# Variants of a minibinder against a Flavobacteriales lipocalin-like protein

The target was a lipocalin-like domain-containing protein from Flavobacteriales.

Target sequence: MKKQLLLFAFSALALTSCNDDNLTAYEMDIMKGDWKEVKTEIISGKDNKTVLETTTPEGCTAKNTLFFRTDYYVSYTAYDGNADGTNCHFAAKNEGKYTYDTDSKVLNIQLKGEDGEPDNMSFRVDMLTQTEFRLAQLVGNYDKNGDKVIDVTYITYKR

Starting binder sequence: NIEFDVPSLFMRIQFRGLLRRFRSSSKKTAEDERELRRLVRAFRASGSLGDLDRLLRALREAV

Backbone model:
């Protein structure tokens, strides 16, 4: 009886630990590769539903790419060109590292700017599938509509 | 500083990088600086993503 209780306790701890590690590795494997922004939304913090503003990438900024590897590397590549999307060329690449916690869904990204200064970003992963990736900002939000509740920026990626 | 009012963190790092390149650019003109100030004023007044996109595009063209 005492052995069986210890085995159940160890099995529960092992499942919890393995489950967390496996889910993180699995979700990072889904997240790996190239992502392109399809929209940015500011959503009311009061109801978490009302879209206050939306923008979509136009022209060469539609080529901007967020890239993840499973070894915690992340990069963001920006493109410039004509407003109609012709003559697009590389503009900048910011590289860095990330951490991801599957329990909290918190994604932390540190990118190095062109001036060598780190830019720290924090998101909640709101959606992650093989083709869609949505981030809710945890920092850098503000009260856009003046209702005294901080509004939340959401960024949607597809591939 | 206007980079703290930027709603997208990815737009913020782009803006910071472009502004640094603009400040150090030998190709910028007094007209570029006046246009940049106008676009900054417009963005601060509206707080809109559209005005931010216009500001970022103008910085890209000037660097």
């Amino acid at each position: 009886m005492k052995k069986q209780l210890l085995l159940f306790a160890f099995s529960a701890l092992a499942l919890t630990s393995c489950n967390d590690d496996n889910l993180t590795a699995y979700e990072m494997d889904i997240m790996k590769g190239d992502w392109k922004e399809v929209k940015t939304e500011i959503i009311s913090g009061k109801d978490n539903k009302t879209v206050l503003e939306t923008t979509t990438p136009e022209g060469c900024t539609a080529k901007n790419t967020l890239f993840f590897r499973t070894d915690y590397y992340v990069s963001y590549t920006a493109y410039d060109g004509n407003a109609d999307g012709t003559n697009c060329h590389f503009a900048a690449k910011n590289e860095g590292k990330y951490t991801y916690d599957t329990d909290s869904k918190v994604l932390n990204i540190q990118l190095k700017g062109e001036d060598g200064e780190p830019d720290n970003m924090s998101f909640r992963v709101d959606m992650l599938t093989q083709t869609e990736f949505r981030l809710a900002q945890l920092v850098g939000n503000y009260d856009k509509n003046g209702d005294k509740v901080i509004d939340v920026t959401y960024i949607t990626y597809k591939r | 500083n206007i980079e703290f009012d930027v709603p997208s963190l990815f737009m913020r790092i782009q803006f910071r990088g472009l502004l640094r390149r603009f400040r150090s650019s030998s190709k910028k003109t007094a007209e570029d600086e006046r246009e940049l100030r106008r676009l900054v004023r417009a963005f601060r007044a509206s707080g809109s993503l559209g005005d931010l996109d216009r500001l970022l595009r103008a910085l890209r063209e000037a660097v």

All structures and outcomes described here were predicted by computation, and none was measured in the laboratory.

## 1. Proline 7 to asparagine

Mutating binder proline 7 to asparagine was predicted to impair binding relative to the starting design, which remained the reference (the best design so far). Pro7, in the loop before helix 1, had rested against target Ile42 and formed backbone hydrogen bonds with target Gln137 and Thr153. Asn7 kept only the bond to Gln137. Elsewhere, binder Leu9 lost contact with target Val139, and binder Ile13 reached target Gly113. A polar amide may be a poor substitute for the nonpolar ring here.

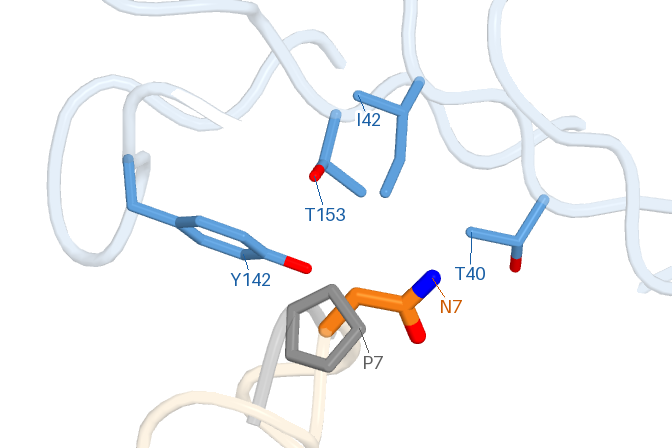
Proline 7 (gray) to asparagine (orange), with target Thr40, Ile42, Tyr142 and Thr153 in blue. These views use one predicted model apiece and draw its polar contacts as dashes; the text goes by what most predictions agree on, which may be fewer bonds.

## 2. Glutamine 14 to valine

Changing glutamine 14 to valine in binder helix 1 left the score essentially unchanged, and the reference was kept. Gln14 had both hydrogen bonded to target Tyr76 and packed against it. Valine, which has no polar side-chain group, preserved only the packing, suggesting that the hydrogen bond contributed little.

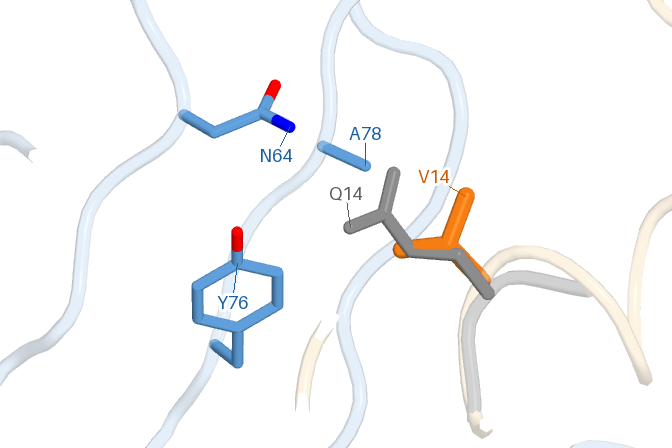
Glutamine 14 to valine, with target Asn64, Tyr76 and Ala78.

## 3. Glutamine 14 to methionine

The variant carrying glutamine 14 to methionine was inferior by the score and was set aside. Binder Met14 lost the hydrogen bond to target Tyr76 but still lay against that residue and extended to target Ala78. Valine had lost the same bond without penalty, so the contacts did not readily explain the decline.

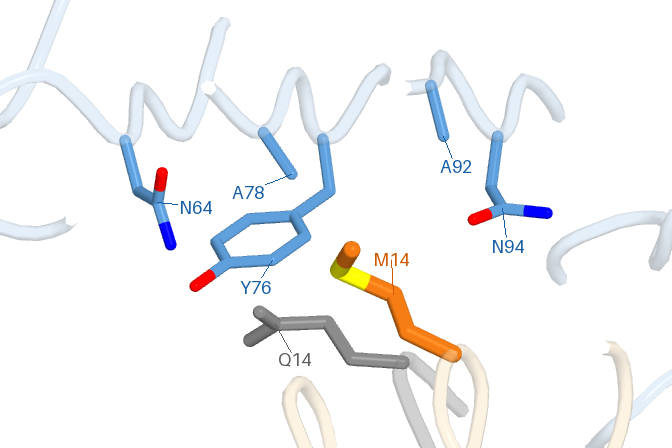
Glutamine 14 to methionine, beside target Tyr76, Ala78, Ala92 and Asn94.

## 4. Proline 7 to isoleucine

Predicted binding was about the same after mutation of binder proline 7 to isoleucine, so the reference stood. Ile7 gave up the proline's packing and backbone hydrogen bonds and only grazed target Met121 and Gln137. The binder shifted: its Leu9 exchanged packing against target Gln137 and Val139 for Ile109, Leu111 and Asp119, and its Phe10 lost target Met121. The new leucine contacts may have offset these losses.

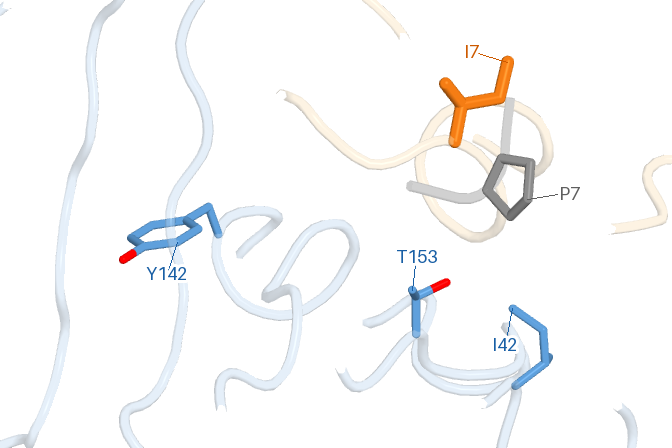
Proline 7 to isoleucine, with target Ile42, Tyr142 and Thr153.

## 5. Phenylalanine 10 to aspartate

Phenylalanine 10 to aspartate, in binder helix 1, was predicted to impair binding severely and was not retained. Phe10 had occupied a hydrophobic pocket formed by target strand residues Leu66, Tyr76, Met121, Phe123, Ile155 and Tyr157. With aspartate, the binder could not be placed reliably on the target. A short, charged side chain would probably leave this pocket unfilled and be costly to remove from water.

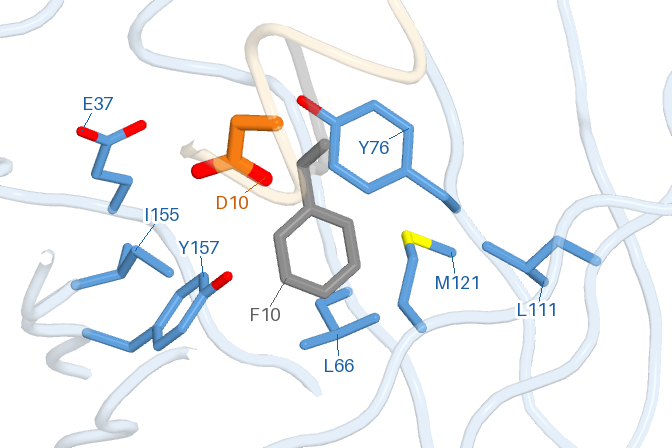
Phenylalanine 10 to aspartate, among target Leu66, Tyr76, Met121, Ile155 and Tyr157.

## 6. Arginine 60 to tyrosine

By the score, arginine 60 to tyrosine in binder helix 3 was far inferior, and arginine was kept. Arg60 had lain against target Asp80 and formed a salt bridge with it, whereas the variant yielded no dependable model of the complex. Tyrosine is neutral and less flexible, so lost charge pairing was a plausible cause, although a poor fit of the ring could also have contributed.

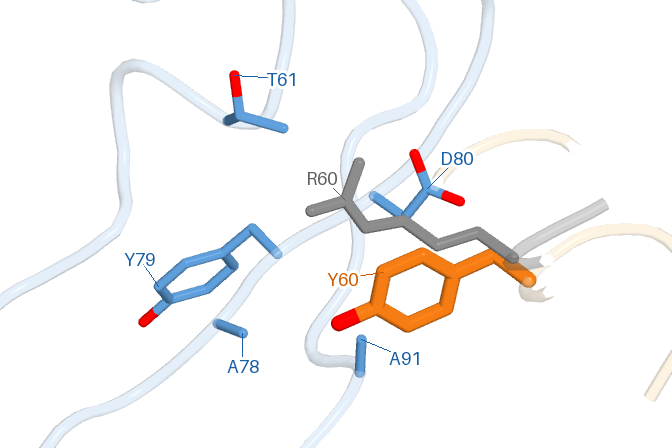
Arginine 60 to tyrosine, near target Thr61, Tyr79, Asp80 and Ala91.

## 7. Glutamine 14 to tryptophan

Mutation of binder glutamine 14 to tryptophan was predicted to impair binding, leaving the reference unchanged. The indole made neither of the glutamine's interactions with target Tyr76 and instead met target Ala78, Ala91 and Ala92. Binder Ile13 gained contact with target Gly113, while binder Arg16 added a salt bridge to target Asp115 and a hydrogen bond to the backbone of target Glu117. These additions brought no net benefit, perhaps because the rigid ring was awkward to accommodate.

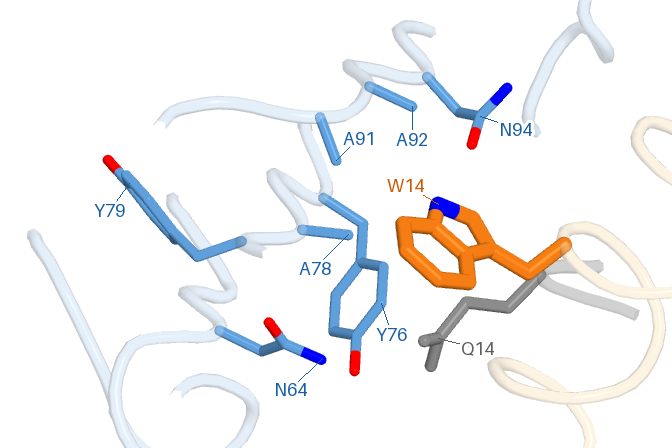
Glutamine 14 to tryptophan, with target Tyr76, Ala78, Ala91 and Ala92.

## 8. Aspartate 53 to serine

Changing aspartate 53 to serine in binder helix 3 was predicted to improve binding, and this variant became the reference. Asp53 had made only marginal contact with target Thr55, whereas Ser53 formed a hydrogen bond with it. Binder Phe10 also reached target Leu135. The gain came despite the loss of packing by binder Ile13 against target Leu111 and by binder Gln14 against target Tyr76, and of the salt bridge from binder Arg21 to target Glu114. A small, neutral hydroxyl may suit this stretch of the target, which includes Glu53 and Glu58, better than a carboxylate does.

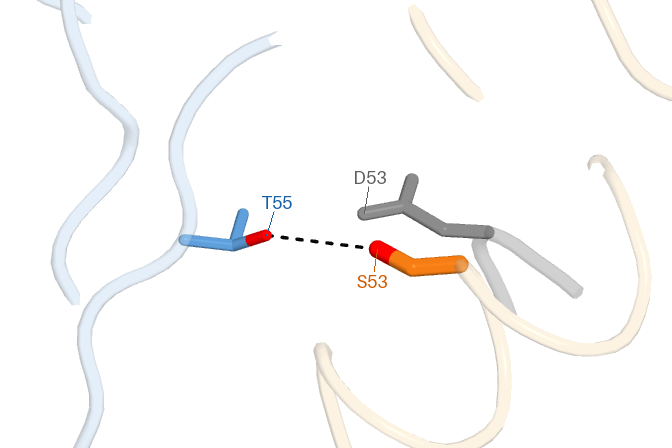
Binder aspartate 53 to serine, beside target Thr55.

## 9. Arginine 20 to lysine

Arginine 20 to lysine, in binder helix 1, was inferior by the score to the Ser53 reference and was dropped. In that reference, Arg20 formed salt bridges with target loop residues Glu114 and Asp115; lysine merely rested against Asp115. Among several other rearrangements, binder Arg21 lost a salt bridge to target Asp80. Because the charge was conserved, the result suggested that the reach and breadth of the guanidinium group mattered.

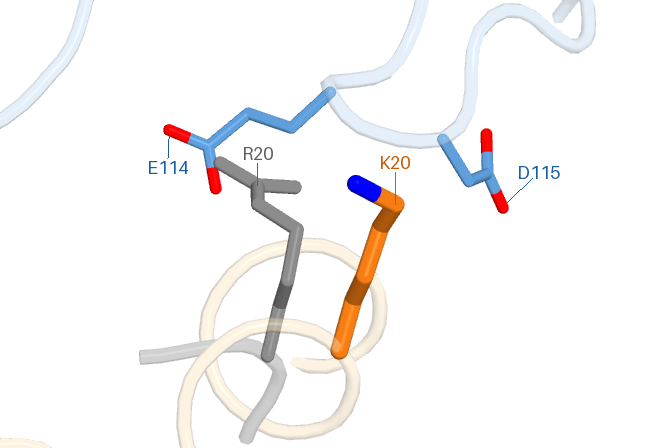
Arginine 20 to lysine, with target Glu114 and Asp115.

## 10. Proline 7 to tyrosine

With binder proline 7 mutated to tyrosine, binding was predicted to be greatly impaired, and proline was retained. Tyr7 packed against target Ile42 and Glu53, hydrogen bonded to the latter and kept the backbone bond to target Gln137, but lost that to Thr153. The binder also moved, drawing its Phe10 away from target Leu135, Ile155 and Tyr157 and toward Ile109 and Leu111. Making room for the large ring may have disturbed the seating of helix 1 enough to outweigh the local gains.

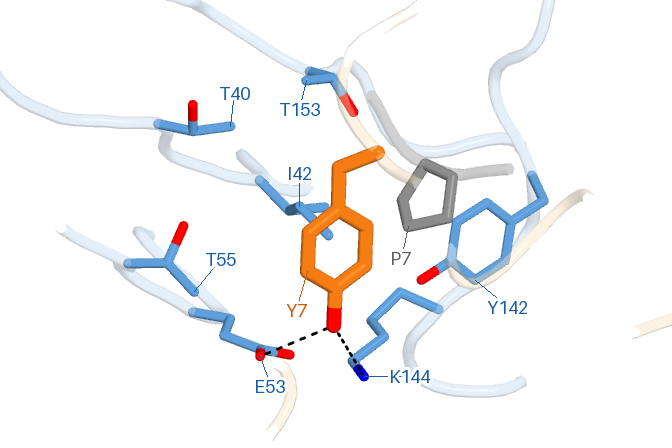
Proline 7 to tyrosine, among target Ile42, Glu53, Tyr142 and Thr153.

## 11. Glutamine 14 to arginine

The variant with binder glutamine 14 mutated to arginine was superior by the score and became the reference, carrying both Arg14 and Ser53. In place of the hydrogen bond to target Tyr76, Arg14 packed against target Ala78 and formed a salt bridge with Asp80. Binder Arg21 engaged target Glu114 and the Ala91 backbone, and binder Ile13 regained target Leu111, although binder Phe10 and Arg20 shed some contacts. Since valine, methionine and tryptophan had not helped, the advantage probably came from positive charge near an acidic surface.

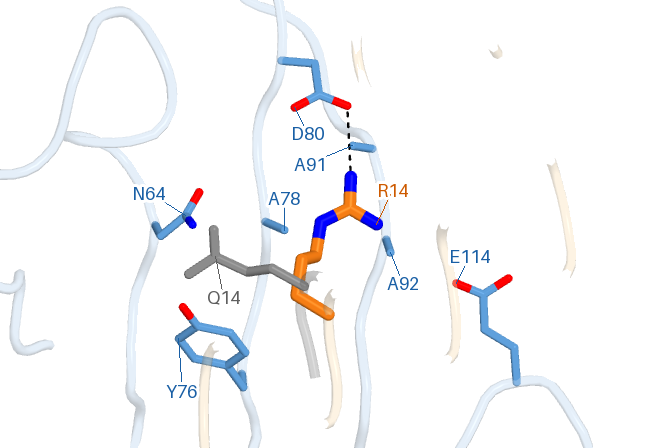
Glutamine 14 to arginine, with target Tyr76, Ala78, Asp80 and Glu114.

## 12. Arginine 21 to aspartate

Mutating arginine 21 to aspartate in binder helix 1 was predicted to impair binding, and the change was not adopted. Arg21 had supplied a hydrogen bond to the backbone of target Ala91 and a salt bridge to target Glu114. Aspartate made neither and brought its negative charge close to Glu114, presumably turning an attraction into a repulsion.

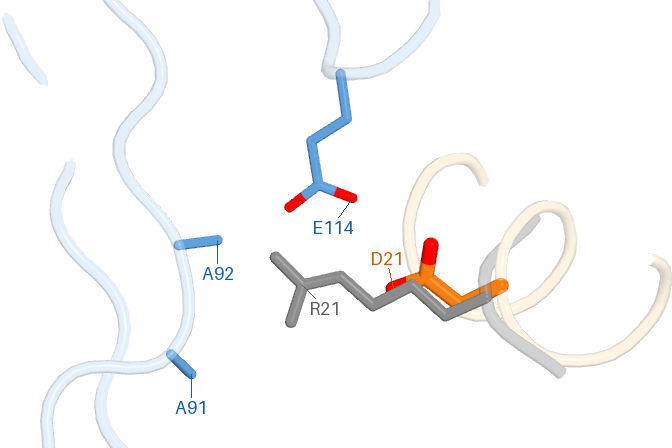
Arginine 21 to aspartate, near target Ala91, Ala92 and Glu114.

## 13. Phenylalanine 10 to glutamate

Binder phenylalanine 10 to glutamate was far inferior by the score and was discarded. In the reference, the ring sat against target Leu66, Tyr76, Met121 and Phe123; with glutamate, the bound arrangement became uncertain. The extra length relative to aspartate offered no rescue, consistent with a pocket that disfavors a buried carboxylate.

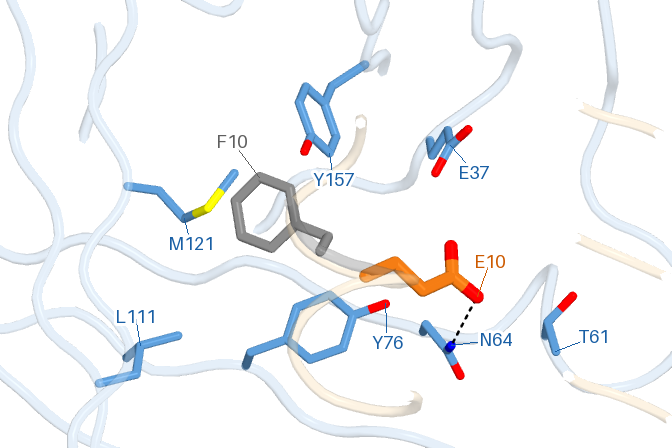
Phenylalanine 10 to glutamate, among target Glu37, Tyr76, Leu111, Met121 and Tyr157.

## 14. Glycine 50 to arginine

Glycine 50 to arginine, in binder helix 3, made no appreciable difference to predicted binding, and the reference kept glycine. Both residues hydrogen bonded to target Glu53 through the binder backbone. The arginine side chain formed no salt bridge, which may explain why adding a positive charge beside an acidic residue had so little effect.

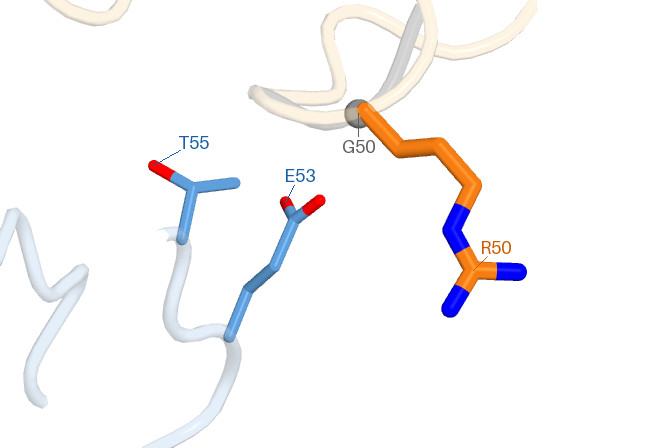
Glycine 50 to arginine, beside target Glu53 and Thr55.

## 15. Phenylalanine 10 to tyrosine

Mutation of binder phenylalanine 10 to tyrosine was predicted to impair binding sharply and was not carried forward. The packing of Phe10 against target Leu66, Tyr76, Met121 and Phe123 gave way to a complex that could not be modelled with confidence. Tyrosine adds only a hydroxyl, so aromatic character alone appeared insufficient. The pocket may lack either the space or a suitable hydrogen-bonding partner for that group.

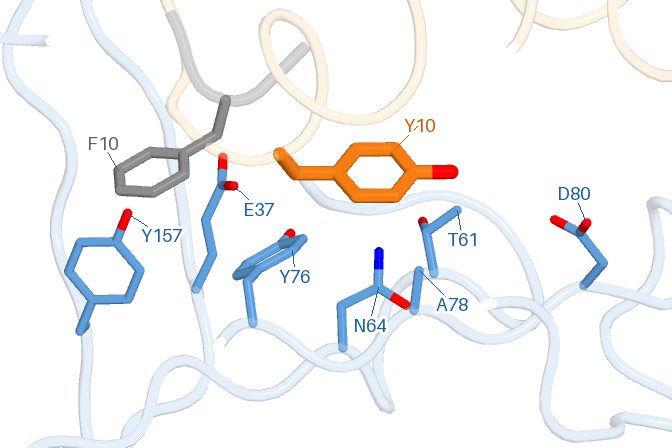
Phenylalanine 10 to tyrosine, with target Glu37, Asn64, Tyr76 and Tyr157.

## 16. Valine 6 to proline

Changing valine 6 to proline, in the binder loop preceding helix 1, gave a variant that was inferior by the score and did not replace the reference. Val6 had formed a backbone hydrogen bond with target Gln137, whereas Pro6 only brushed target Gln137 and Gly140. Proline lacks an amide hydrogen and restricts backbone geometry, and either property could account for the lost bond.

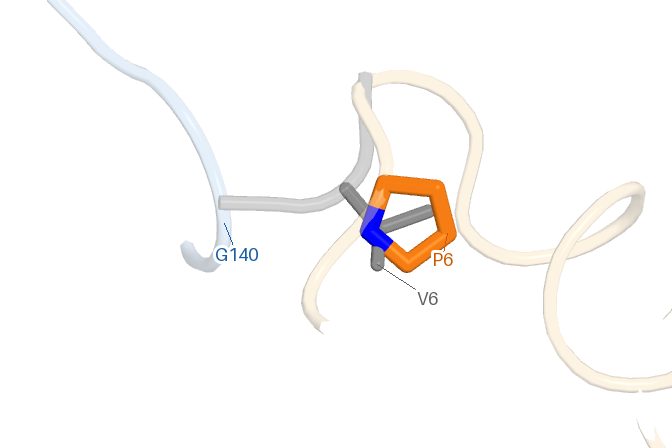
Valine 6 to proline, near target Gly140.

## 17. Valine 6 to phenylalanine

Changing binder valine 6 to phenylalanine was predicted to improve binding, and Phe6 joined Arg14 and Ser53 in the reference. The backbone hydrogen bond to target Gln137 was preserved, as it had not been with proline. No new interaction appeared, however, so the contacts left the advantage over valine unexplained.

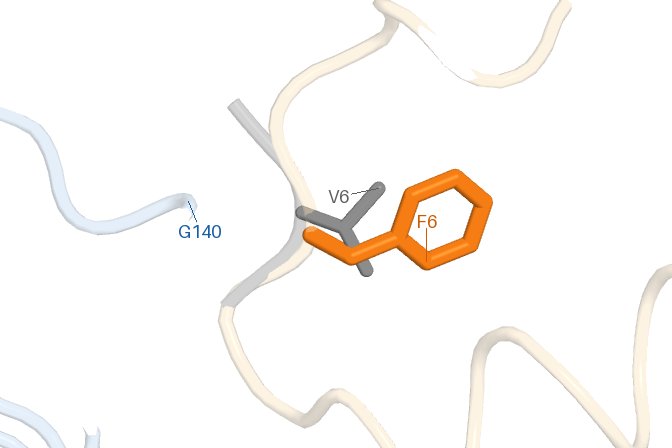
Valine 6 to phenylalanine, near target Gly140.

## 18. Leucine 49 to glutamate

By the score, leucine 49 to glutamate in binder helix 3 was far inferior, and leucine was kept. Leu49 had covered target Thr40, Ile42, Glu53 and Thr55 and formed a backbone hydrogen bond with Glu53. Glu49 retained only the Thr55 packing and lay near the like charge of target Glu58. Backbone bonds were also lost from binder Phe6, Gly47 and Gly50 to target Gln137, Tyr142 and Glu53, respectively, although Gly47 gained a bond to target Lys144. Reduced nonpolar packing and charge repulsion probably acted together.

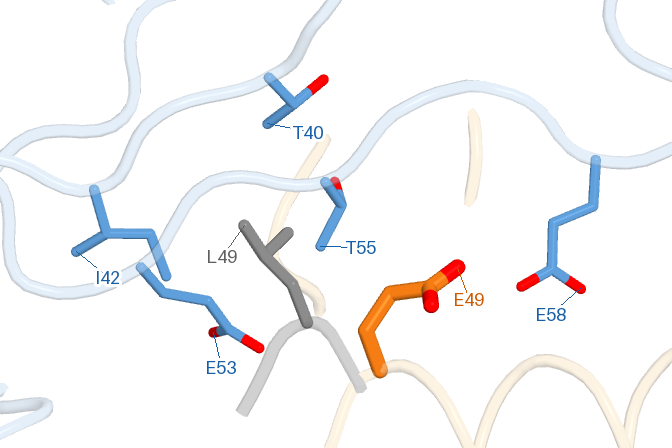
Leucine 49 to glutamate, with target Thr40, Ile42, Glu53, Thr55 and Glu58.

## Final design and preferences of the target

The best design overall combined valine 6 to phenylalanine, glutamine 14 to arginine and aspartate 53 to serine. It was far superior to the starting design by the score, and its interface was predicted with confidence.

Final binder sequence: NIEFDFPSLFMRIRFRGLLRRFRSSSKKTAEDERELRRLVRAFRASGSLGDLSRLLRALREAV

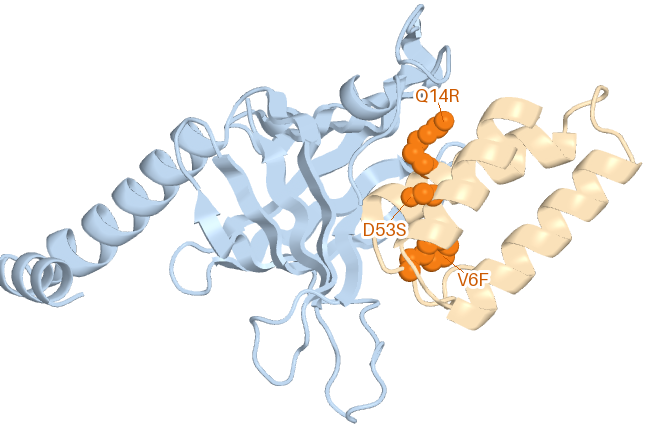
The final complex, with the target in pale blue, the binder in pale orange and the side chains that differ from the start as orange spheres.

The predictions favored a nonpolar core of binder Leu9, Phe10 and Ile13 against the target strands around Met121, together with binder Leu49 over target Thr40 and Ile42. Position 10 called for phenylalanine over every alternative tried, and position 49 for leucine over an acidic side chain. The roles of Leu9 and Ile13 were inferred from contacts alone.

Around this core, the predictions favored arginines facing target Asp80, Glu114, Asp115 and Asp119. Mutations supported this preference at binder positions 14, 20, 21 and 60, while Arg12 and Arg16 formed salt bridges but were never varied. Serine was preferred to aspartate at binder position 53. Neither its hydrogen bond nor the salt bridges of Arg14 and Arg20 persisted in the final model, so overall charge complementarity may have mattered more than any single pairing.

In the binder loop before helix 1, the favored residues were phenylalanine at position 6, with its backbone bonded to target Gln137, and proline or isoleucine at position 7. The predictions argued against proline at position 6, asparagine or tyrosine at 7, methionine or tryptophan at 14, acidic side chains at 10, 21 or 49, and even an added hydroxyl on the ring of Phe10.